# Reshaping a helical minibinder against a DUF6505 family protein

The starting design was a 93-residue helical minibinder, modelled against a DUF6505 family protein from Thalassobaculum sp. All structures and binding effects described here were computed, and none were measured.

Target sequence: MKLPRVVRFDDSDSRVFEIAAEDGEWAVPGGFEFSQDSAETLVGKRRQAFANGFLGLASFGRSTFVAVASADDTVRRRLVEILADHFVDRYGAPDREAALPVAEDEVAFAADLCAEYEPGTTLAVTREIGPGGLREAFRRIAAAEPGAAQSIWSMFDEDGAFR

Starting design: SELSAEELAKIELKELLSGLIKLGEYLDEYFETKDEEIKDKIKKLFYIVKIQLFNSDIIEEVDDPEEKKKLEEKFEKLREVFLSLFAGFRAAQ

Predicted starting complex, target first:
């Protein structure tokens, strides 16, 4: 199976998010954190975590980027246990028995997200509050190739150029 | 005497576009040379551009809903360009 894994090359997430995830930790989308939020409560770094953040399962910090990585059943089971304990500790689950099915669903959702992509694929998330409630979109990011500067110029000159 | 939120957002878009073009130029040079000095310039510029692009809240202060929507779409396009450059840099290492 495949699961998301935090990828970083610098410290910029520490400036974007209140708590940044560490490079290489396993992650889930983590949209559940924002279930009681509205446009009025989603401000500052919390808004950024909502808008563009994956949840790291070691730090419970946020990451802008994840990469699809191969994971075995030992990793999957460990992540379910970690997330179930998190639900008990922070989200009012009455005990681990109640939390485990929800944690399994979250890890399964993360696995389903990764299933169509090759290992190493970079993923991003965008969230917004729409008329029908929370909207969440995930996408593969195509790696830029040689000629990147010219490609950028081509994309923006036709729109009245930003100079 | 003060610039409106709409005017400030347009200035920010122009600055971000310039930064992304420079990133593309450095990345093209890095593909060719694998120079550690270029790599360091890329890392520094990614940091600056990412902070400006992801920490911007000026759009939230734009009053006109139609202009706000147009600006949001342009910022999202710049975020897509940024993510593509990041993925390209990661693949080149």
């Amino acid at each position: 199976m495949k699961l998301p894994r935090v990828v970083r090359f610098d410290d910029s997430d520490s400036r974007v998010f209140e708590i940044a995830a560490e490079d290489g930790e396993w992650a889930v989308p983590g949209g559940f954190e924002f279930s009681q939020d509205s446009a009025e409560t989603l401000v500052g770094k919390r808004r950024q975590a909502f808008a563009n953040g994956f949840l790291g399962l070691a730090s419970f910090g946020r990451s802008t980027f994840v990469a699809v990585a191969s994971a075995d059943d030992t990793v999957r089971r460990r992540l379910v246990e970690i997330l179930a304990d998190h639900f008990v500790d922070r989200y009012g689950a009455p005990d681990r028995e109640a939390a485990l099915p929800v944690a399994e669903d979250e890890v399964a959702f993360a696995a389903d997200l990764c299933a169509e992509y090759e290992p190493g694929t970079t993923l991003a998330v965008t969230r917004e509050i729409g008329p029908g409630g929370l909207r969440e979109a995930f996408r593969r990011i195509a790696a830029a190739e040689p000629g990147a500067a010219q490609s950028i110029w081509s994309m923006f000159d036709e729109d009245g150029a930003f100079r | 005497s003060e610039l409106s939120a709409e005017e400030l957002a347009k200035i920010e878009l122009k600055e971000l576009l310039s930064g992304l073009i420079k990133l593309g130029e450095y990345l093209d040079e890095y593909f060719e040379t694998k120079d550690e000095e270029i790599k360091d310039k890329i890392k520094k510029l990614f940091y600056i551009v990412k902070i400006q692009l992801f920490n911007s809240d000026i759009i939230e202060e734009v009053d006109d809903p139609e202009e706000k929507k147009k600006l949001e779409e342009k910022f999202e396009k710049l975020r897509e360009v940024f993510l593509s450059l990041f993925a390209g840099f990661r693949a080149a290492q």

The binder sat on the target through helices 1, 2 and 4. Helix 1 followed the target's loop and helix from Glu145 to Phe156. Helix 2 faced a largely polar patch around target Ser12, Asp13, Arg15 and Thr64. Helix 4 covered hydrophobic target residues, including Phe9, Phe65, Ile141 and Ile152.

Each round made replacements in the working design, meaning the best binder predicted up to that point.

## Round 1: Isoleucine in place of Phe46, asparagine in place of Lys50

Both replacements fell in helix 2. Phe46 rested on target Phe9, while Lys50 hydrogen-bonded to target Ser12 and Thr64 and formed a salt bridge with Asp13.

The pair came out behind in the prediction, and the starting design stayed. The variant could not be placed reliably on the target, so its contacts were unknown. Losing either the aromatic ring or the positive charge could have contributed.

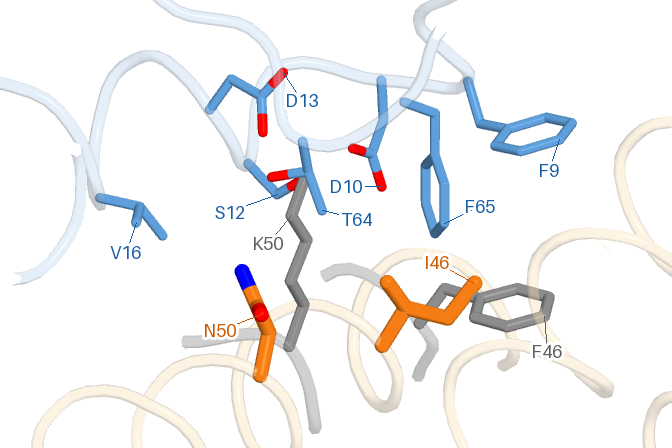
Isoleucine in place of Phe46 and asparagine in place of Lys50, with old side chains gray, new ones orange, and target residues including Phe9, Ser12, Asp13 and Thr64 blue. Throughout, dashed lines are the polar contacts of just the one model drawn; the description keeps to bonds found in a majority of the models.

## Round 2: Phenylalanine in place of Leu13

Leu13, in helix 1, had no consistent contact with the target.

Phenylalanine was expected to enhance affinity and entered the working design. Its ring lay against target Phe156, while binder Glu25 lost touch with target Ala149. The larger side chain probably reached a hydrophobic surface that leucine had left uncovered.

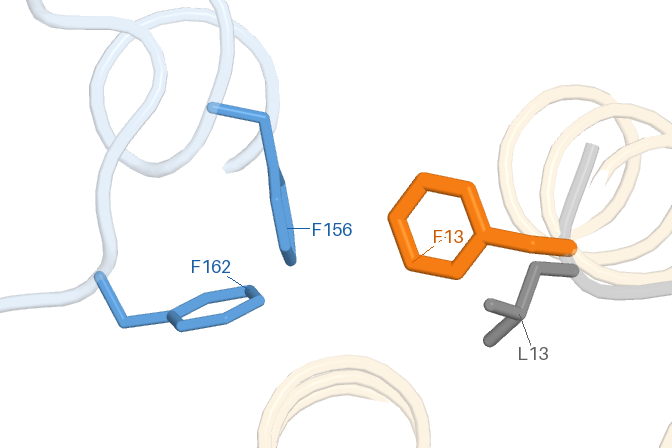
Phenylalanine in place of Leu13, with target Phe156 and Phe162.

## Round 3: Phenylalanine in place of Asp28, serine in place of Lys50

Asp28, in helix 1, hydrogen-bonded to the backbone of target Gly147, Ala148 and Ala149. Binder Lys50 still engaged target Ser12, Asp13 and Thr64.

This variant was expected to be a much weaker binder and was set aside. No dependable bound arrangement emerged. Both sets of polar contacts were probably disrupted, though this round could not divide the blame.

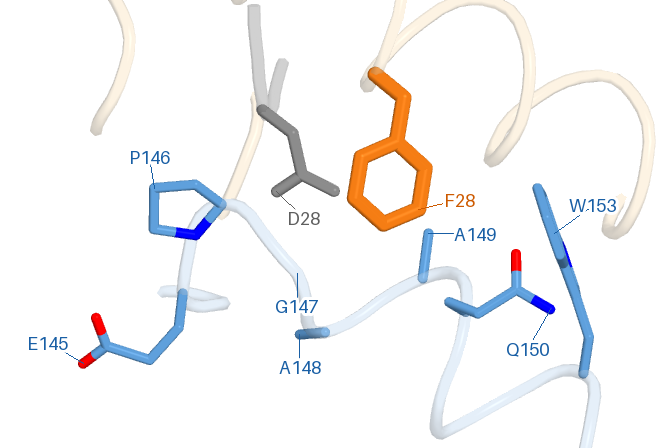
Phenylalanine in place of Asp28, with target Gly147, Ala148, Ala149 and their neighbours.

## Round 4: Asparagine in place of Lys50

This time Lys50 changed alone. It had a hydrogen bond to target Ser12, a salt bridge with Asp13 and close contact with Thr64.

The replacement came out far behind in the prediction, so lysine stayed. Again the binder's placement was uncertain. Asparagine can form hydrogen bonds, but like serine it is short and neutral, which suggested that this site needed lysine's reach, its charge, or both.

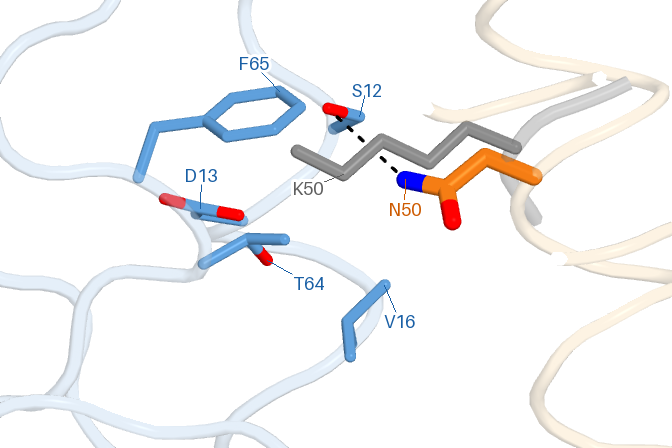
Asparagine in place of Lys50, with target Ser12, Asp13 and Thr64.

## Round 5: Valine in place of Ala87

In helix 4, the small Ala87 touched target Ala143.

Valine was expected to help and was carried forward. It kept that contact and also reached target Thr122, so its branched side chain plausibly filled spare room. Elsewhere, binder Ser56, Glu76 and Glu80 gained polar contacts with target Arg47, Thr126 and Arg139, respectively, while binder Tyr47, Leu78 and Phe82 lost some packing.

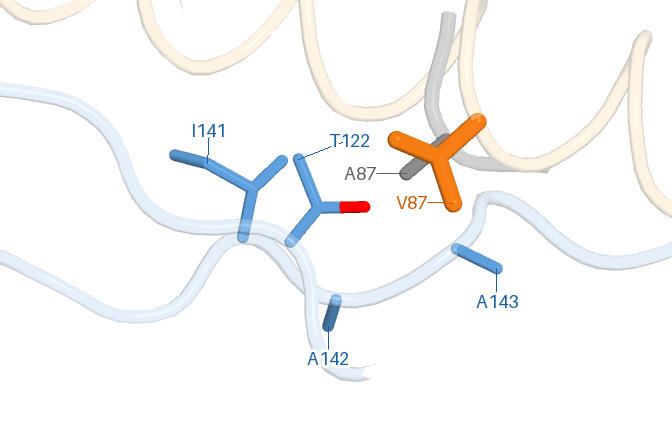
Valine in place of Ala87, with target Thr122, Ile141 and Ala143.

## Round 6: Phenylalanine in place of Lys74

Lys74, in helix 4, hydrogen-bonded to the backbone of target Gly160 and leaned on Phe162, near the end of the target chain.

The variant came out about level in the prediction and was not kept. The ring met target Glu158 and Phe162 but lacked the hydrogen bond. Binder Lys10, Phe13 and Lys14 gained contact with target Phe162 as binder Lys77 lost it. These gains and losses may have cancelled out.

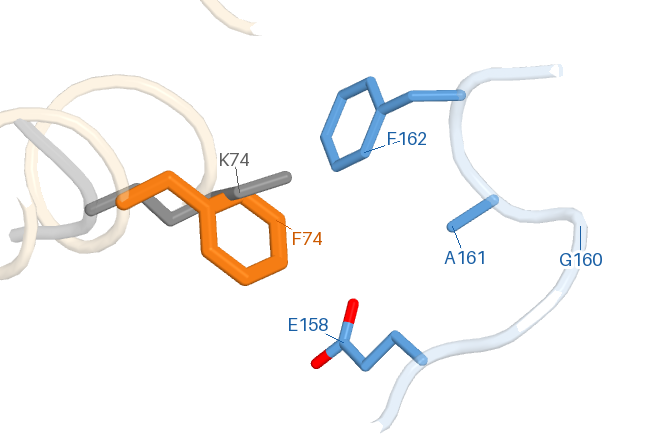
Phenylalanine in place of Lys74, with target Glu158, Gly160 and Phe162.

## Round 7: Asparagine in place of Glu60

From helix 3, Glu60 formed a salt bridge with target Arg47.

Predicted affinity was essentially unchanged, and glutamate remained. Asparagine only grazed the arginine, so the bridge apparently added little. That is common where water competes for charged groups.

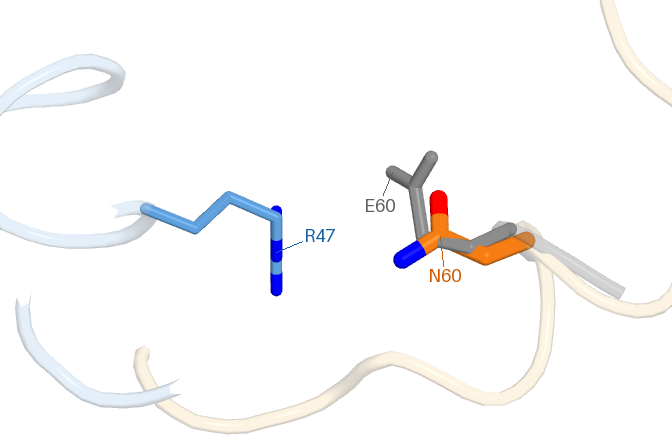
Asparagine in place of Glu60, with target Arg47.

## Round 8: Arginine in place of Lys74

This replacement preserved the positive charge of Lys74, the binder residue contacting target Gly160 and Phe162.

It was expected neither to help nor to hurt, and the working design stood. Arginine settled against target Ala161 instead. Together with round 6, this suggested that the target's tail could accommodate quite different side chains.

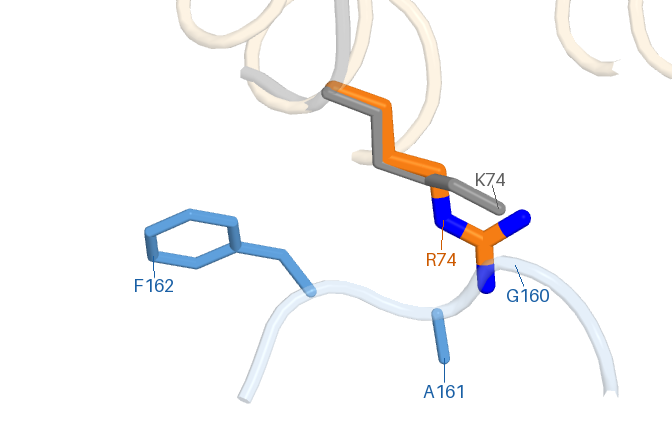
Arginine in place of Lys74, with target Gly160, Ala161 and Phe162.

## Round 9: Glutamate in place of Asp28

Asp28 nestled against the backbone of target Gly147 through Ala149, where a loop turned into a helix. Glutamate offered the same charge on a side chain one carbon longer.

The replacement was expected to reduce affinity sharply and was dropped. Glutamate still hydrogen-bonded to the same target residues, but no longer fitted snugly against Ala148, and binder Phe31 lost contact with target Glu145. Acidic side chains suit the exposed backbone NH groups at the start of a helix, yet here the extra length probably pushed the neighbouring surfaces apart.

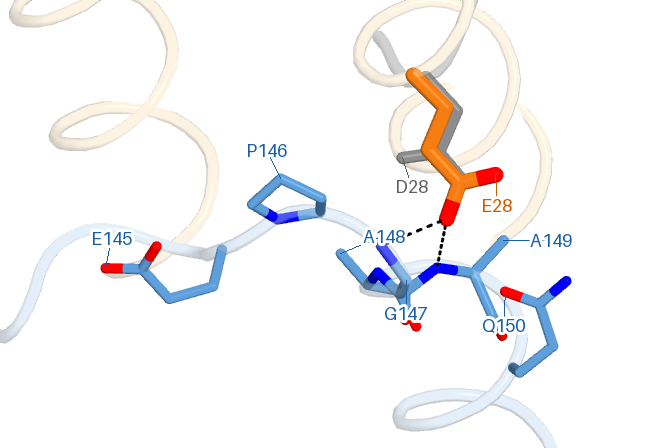
Glutamate in place of Asp28, with the target stretch from Glu145 to Gln150.

## Round 10: Tyrosine in place of Phe54

Phe54, in helix 2, sat against target Val16, Asn52 and Thr64 and had a backbone hydrogen bond with Gln48.

Tyrosine came out ahead in the prediction and joined the working design. Its ring touched the same Val16, Asn52 and Thr64. A hydroxyl may have suited these partly polar surroundings, but no new contact explained the gain.

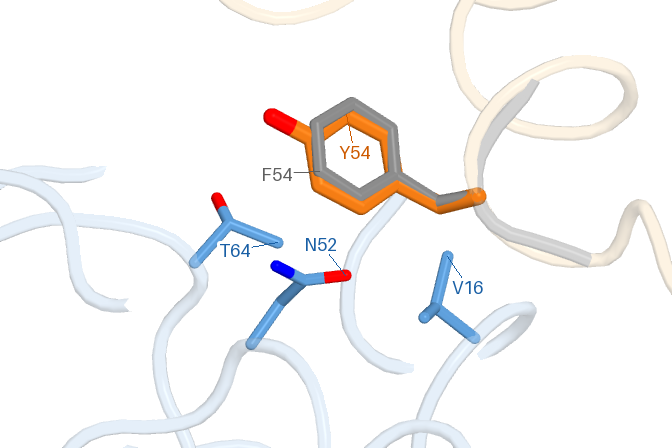
Tyrosine in place of Phe54, with target Val16, Asn52 and Thr64.

## Round 11: Methionine in place of Asp28

Binder Asp28, still bonded to the backbone of target Gly147 through Ala149, gave way to a longer, uncharged side chain.

Methionine was expected to hurt badly, so aspartate was retained. The hydrogen bonds vanished, leaving only a glancing contact with target Gly147. Binder Phe31 again lost target Glu145, although binder Tyr47 picked up target Asp10. Every variant at position 28 was consistent with a need for a short hydrogen-bond acceptor.

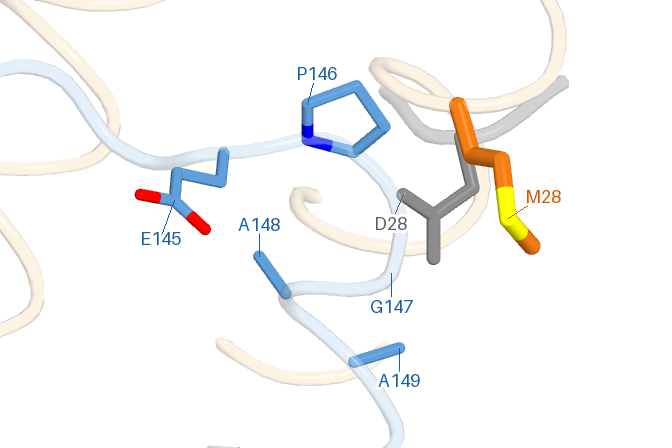
Methionine in place of Asp28, with target Glu145 through Ala149.

## Round 12: Asparagine in place of Leu83

Leu83, in helix 4, contacted the hydrophobic target residues Phe65 and Ile141.

The variant was expected to be a stronger binder and became the working design. Asparagine kept both neighbours, and binder Phe82 regained contact with target Phe65. Meanwhile, binder Glu60 lost packing with target Arg47, and binder Glu76 parted from target Thr126. Since asparagine showed no hydrogen bond to the target, its smaller size may have mattered more than its polarity.

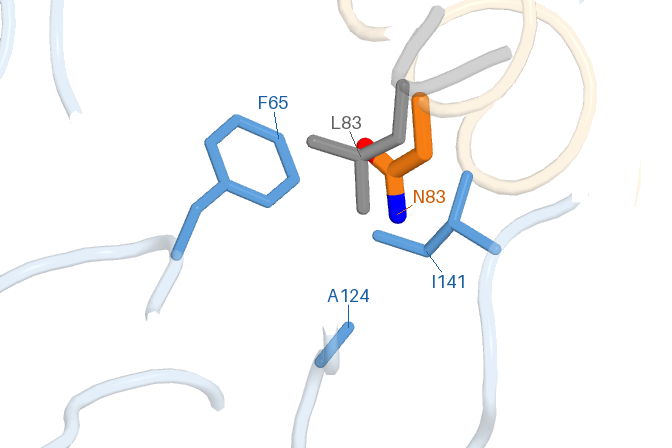
Asparagine in place of Leu83, with target Phe65, Ala124 and Ile141.

## Round 13: Tyrosine in place of Phe46

This replacement added a hydroxyl to the helix 2 ring that rested on target Phe9.

It was expected to reduce affinity and was not adopted. Tyrosine touched target Phe9 and Asp10, but binder Ser84 lost hydrogen bonds to the backbone of target Ala142 and Ala144, and binder Phe31 left target Glu145. Making room for the hydroxyl may have shifted the binder at the expense of those contacts.

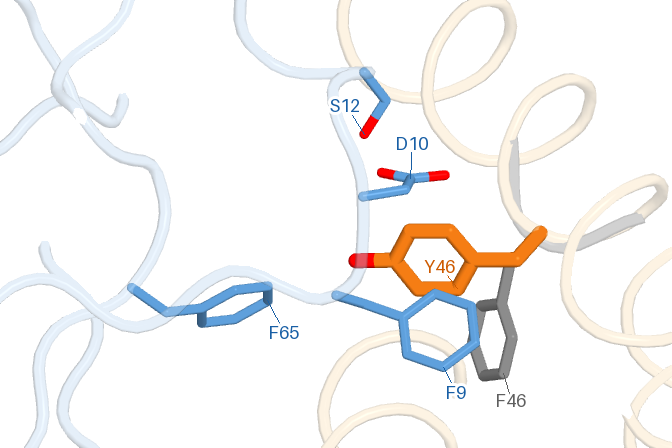
Tyrosine in place of Phe46, with target Phe9, Asp10, Ser12 and Phe65.

## Round 14: Alanine in place of Asn83, methionine in place of Phe86

These residues lay about a turn apart in helix 4. Asn83 touched target Phe65 and Ile141, and Phe86 touched target Phe9 and Phe65.

Together the replacements came out ahead in the prediction, and both were kept. Alanine retained asparagine's partners, while methionine contacted only target Phe9. Binder Phe46 and Phe89 lost contact with that ring, and binder Asn55 gained contacts with target Val16 and Gln48. Less bulk may have let the binder settle better, but neither replacement could be credited alone.

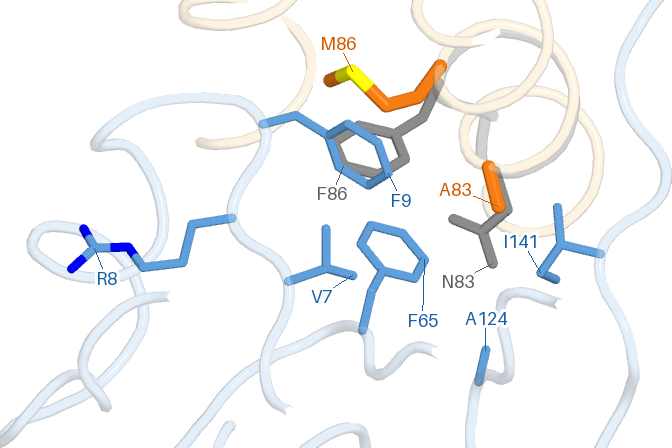
Alanine in place of Asn83 and methionine in place of Phe86, with target Phe9, Phe65 and Ile141.

## Round 15: Aspartate in place of Glu80

Glu80, in helix 4, lay against target Arg139.

The shorter acid made little difference to predicted binding, so glutamate stayed. Aspartate kept the contact and formed a salt bridge with the arginine. As in round 7, a charge pair seemed to count for little by itself.

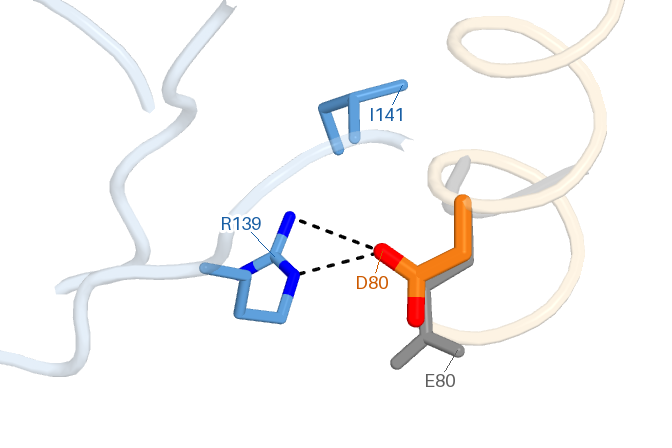
Aspartate in place of Glu80, with target Arg139 and Ile141.

## Round 16: Lysine in place of Phe82

Phe82, in helix 4, pressed against target Phe65.

Lysine fell far behind in the prediction and was discarded. It traded that contact for a salt bridge with target Asp10. Binder Lys50 also lost its hydrogen bond to target Ser12 and its packing against Thr64, and binder Tyr47 lost contact with target Ser12. The new charge pair probably could not repay the lost aromatic contact and the disturbance to helix 2.

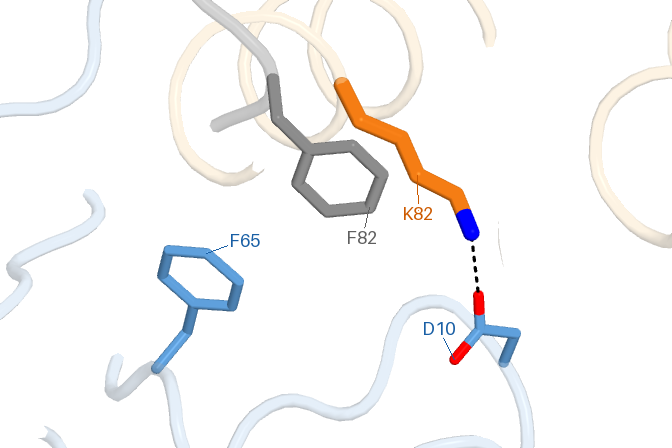
Lysine in place of Phe82, with target Asp10 and Phe65.

## The resulting design

The best design was the one from round 14, which was expected to be a far stronger binder than the start and had a confidently predicted interface. It carried phenylalanine in place of Leu13, tyrosine in place of Phe54, alanine in place of Leu83, methionine in place of Phe86 and valine in place of Ala87.

Final design: SELSAEELAKIEFKELLSGLIKLGEYLDEYFETKDEEIKDKIKKLFYIVKIQLYNSDIIEEVDDPEEKKKLEEKFEKLREVFASLMVGFRAAQ

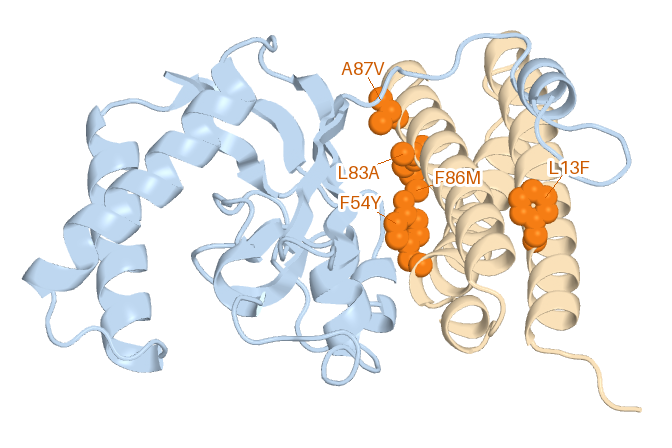
The whole final complex, with the target pale blue, the binder pale orange and the side chains that differ from the start as orange spheres.

## What this target wants from a binder

The predictions favored keeping three binder residues above all: a short acid, Asp28, against the backbone of target Gly147 through Ala149; a long, positive Lys50 reaching target Ser12, Asp13 and Thr64; and an aromatic Phe82 on target Phe65.

Around these, they favored phenylalanine at binder position 13, tyrosine at 54 and valine at 87. Position 83 fared better with something smaller than leucine, and best as alanine paired with methionine at 86. Binder Leu17, Ile21, Val81 and Leu85 covered the hydrophobic target stretch from Ile152 to Phe156, though their importance went untested. Binder positions 60, 74 and 80 were indifferent to the replacements tried.

The predictions argued against lengthening Asp28 even with its charge intact, making Lys50 short and neutral, putting lysine at 82, or adding a hydroxyl to Phe46. They also gave no reason to chase an extra salt bridge at the cost of a close fit.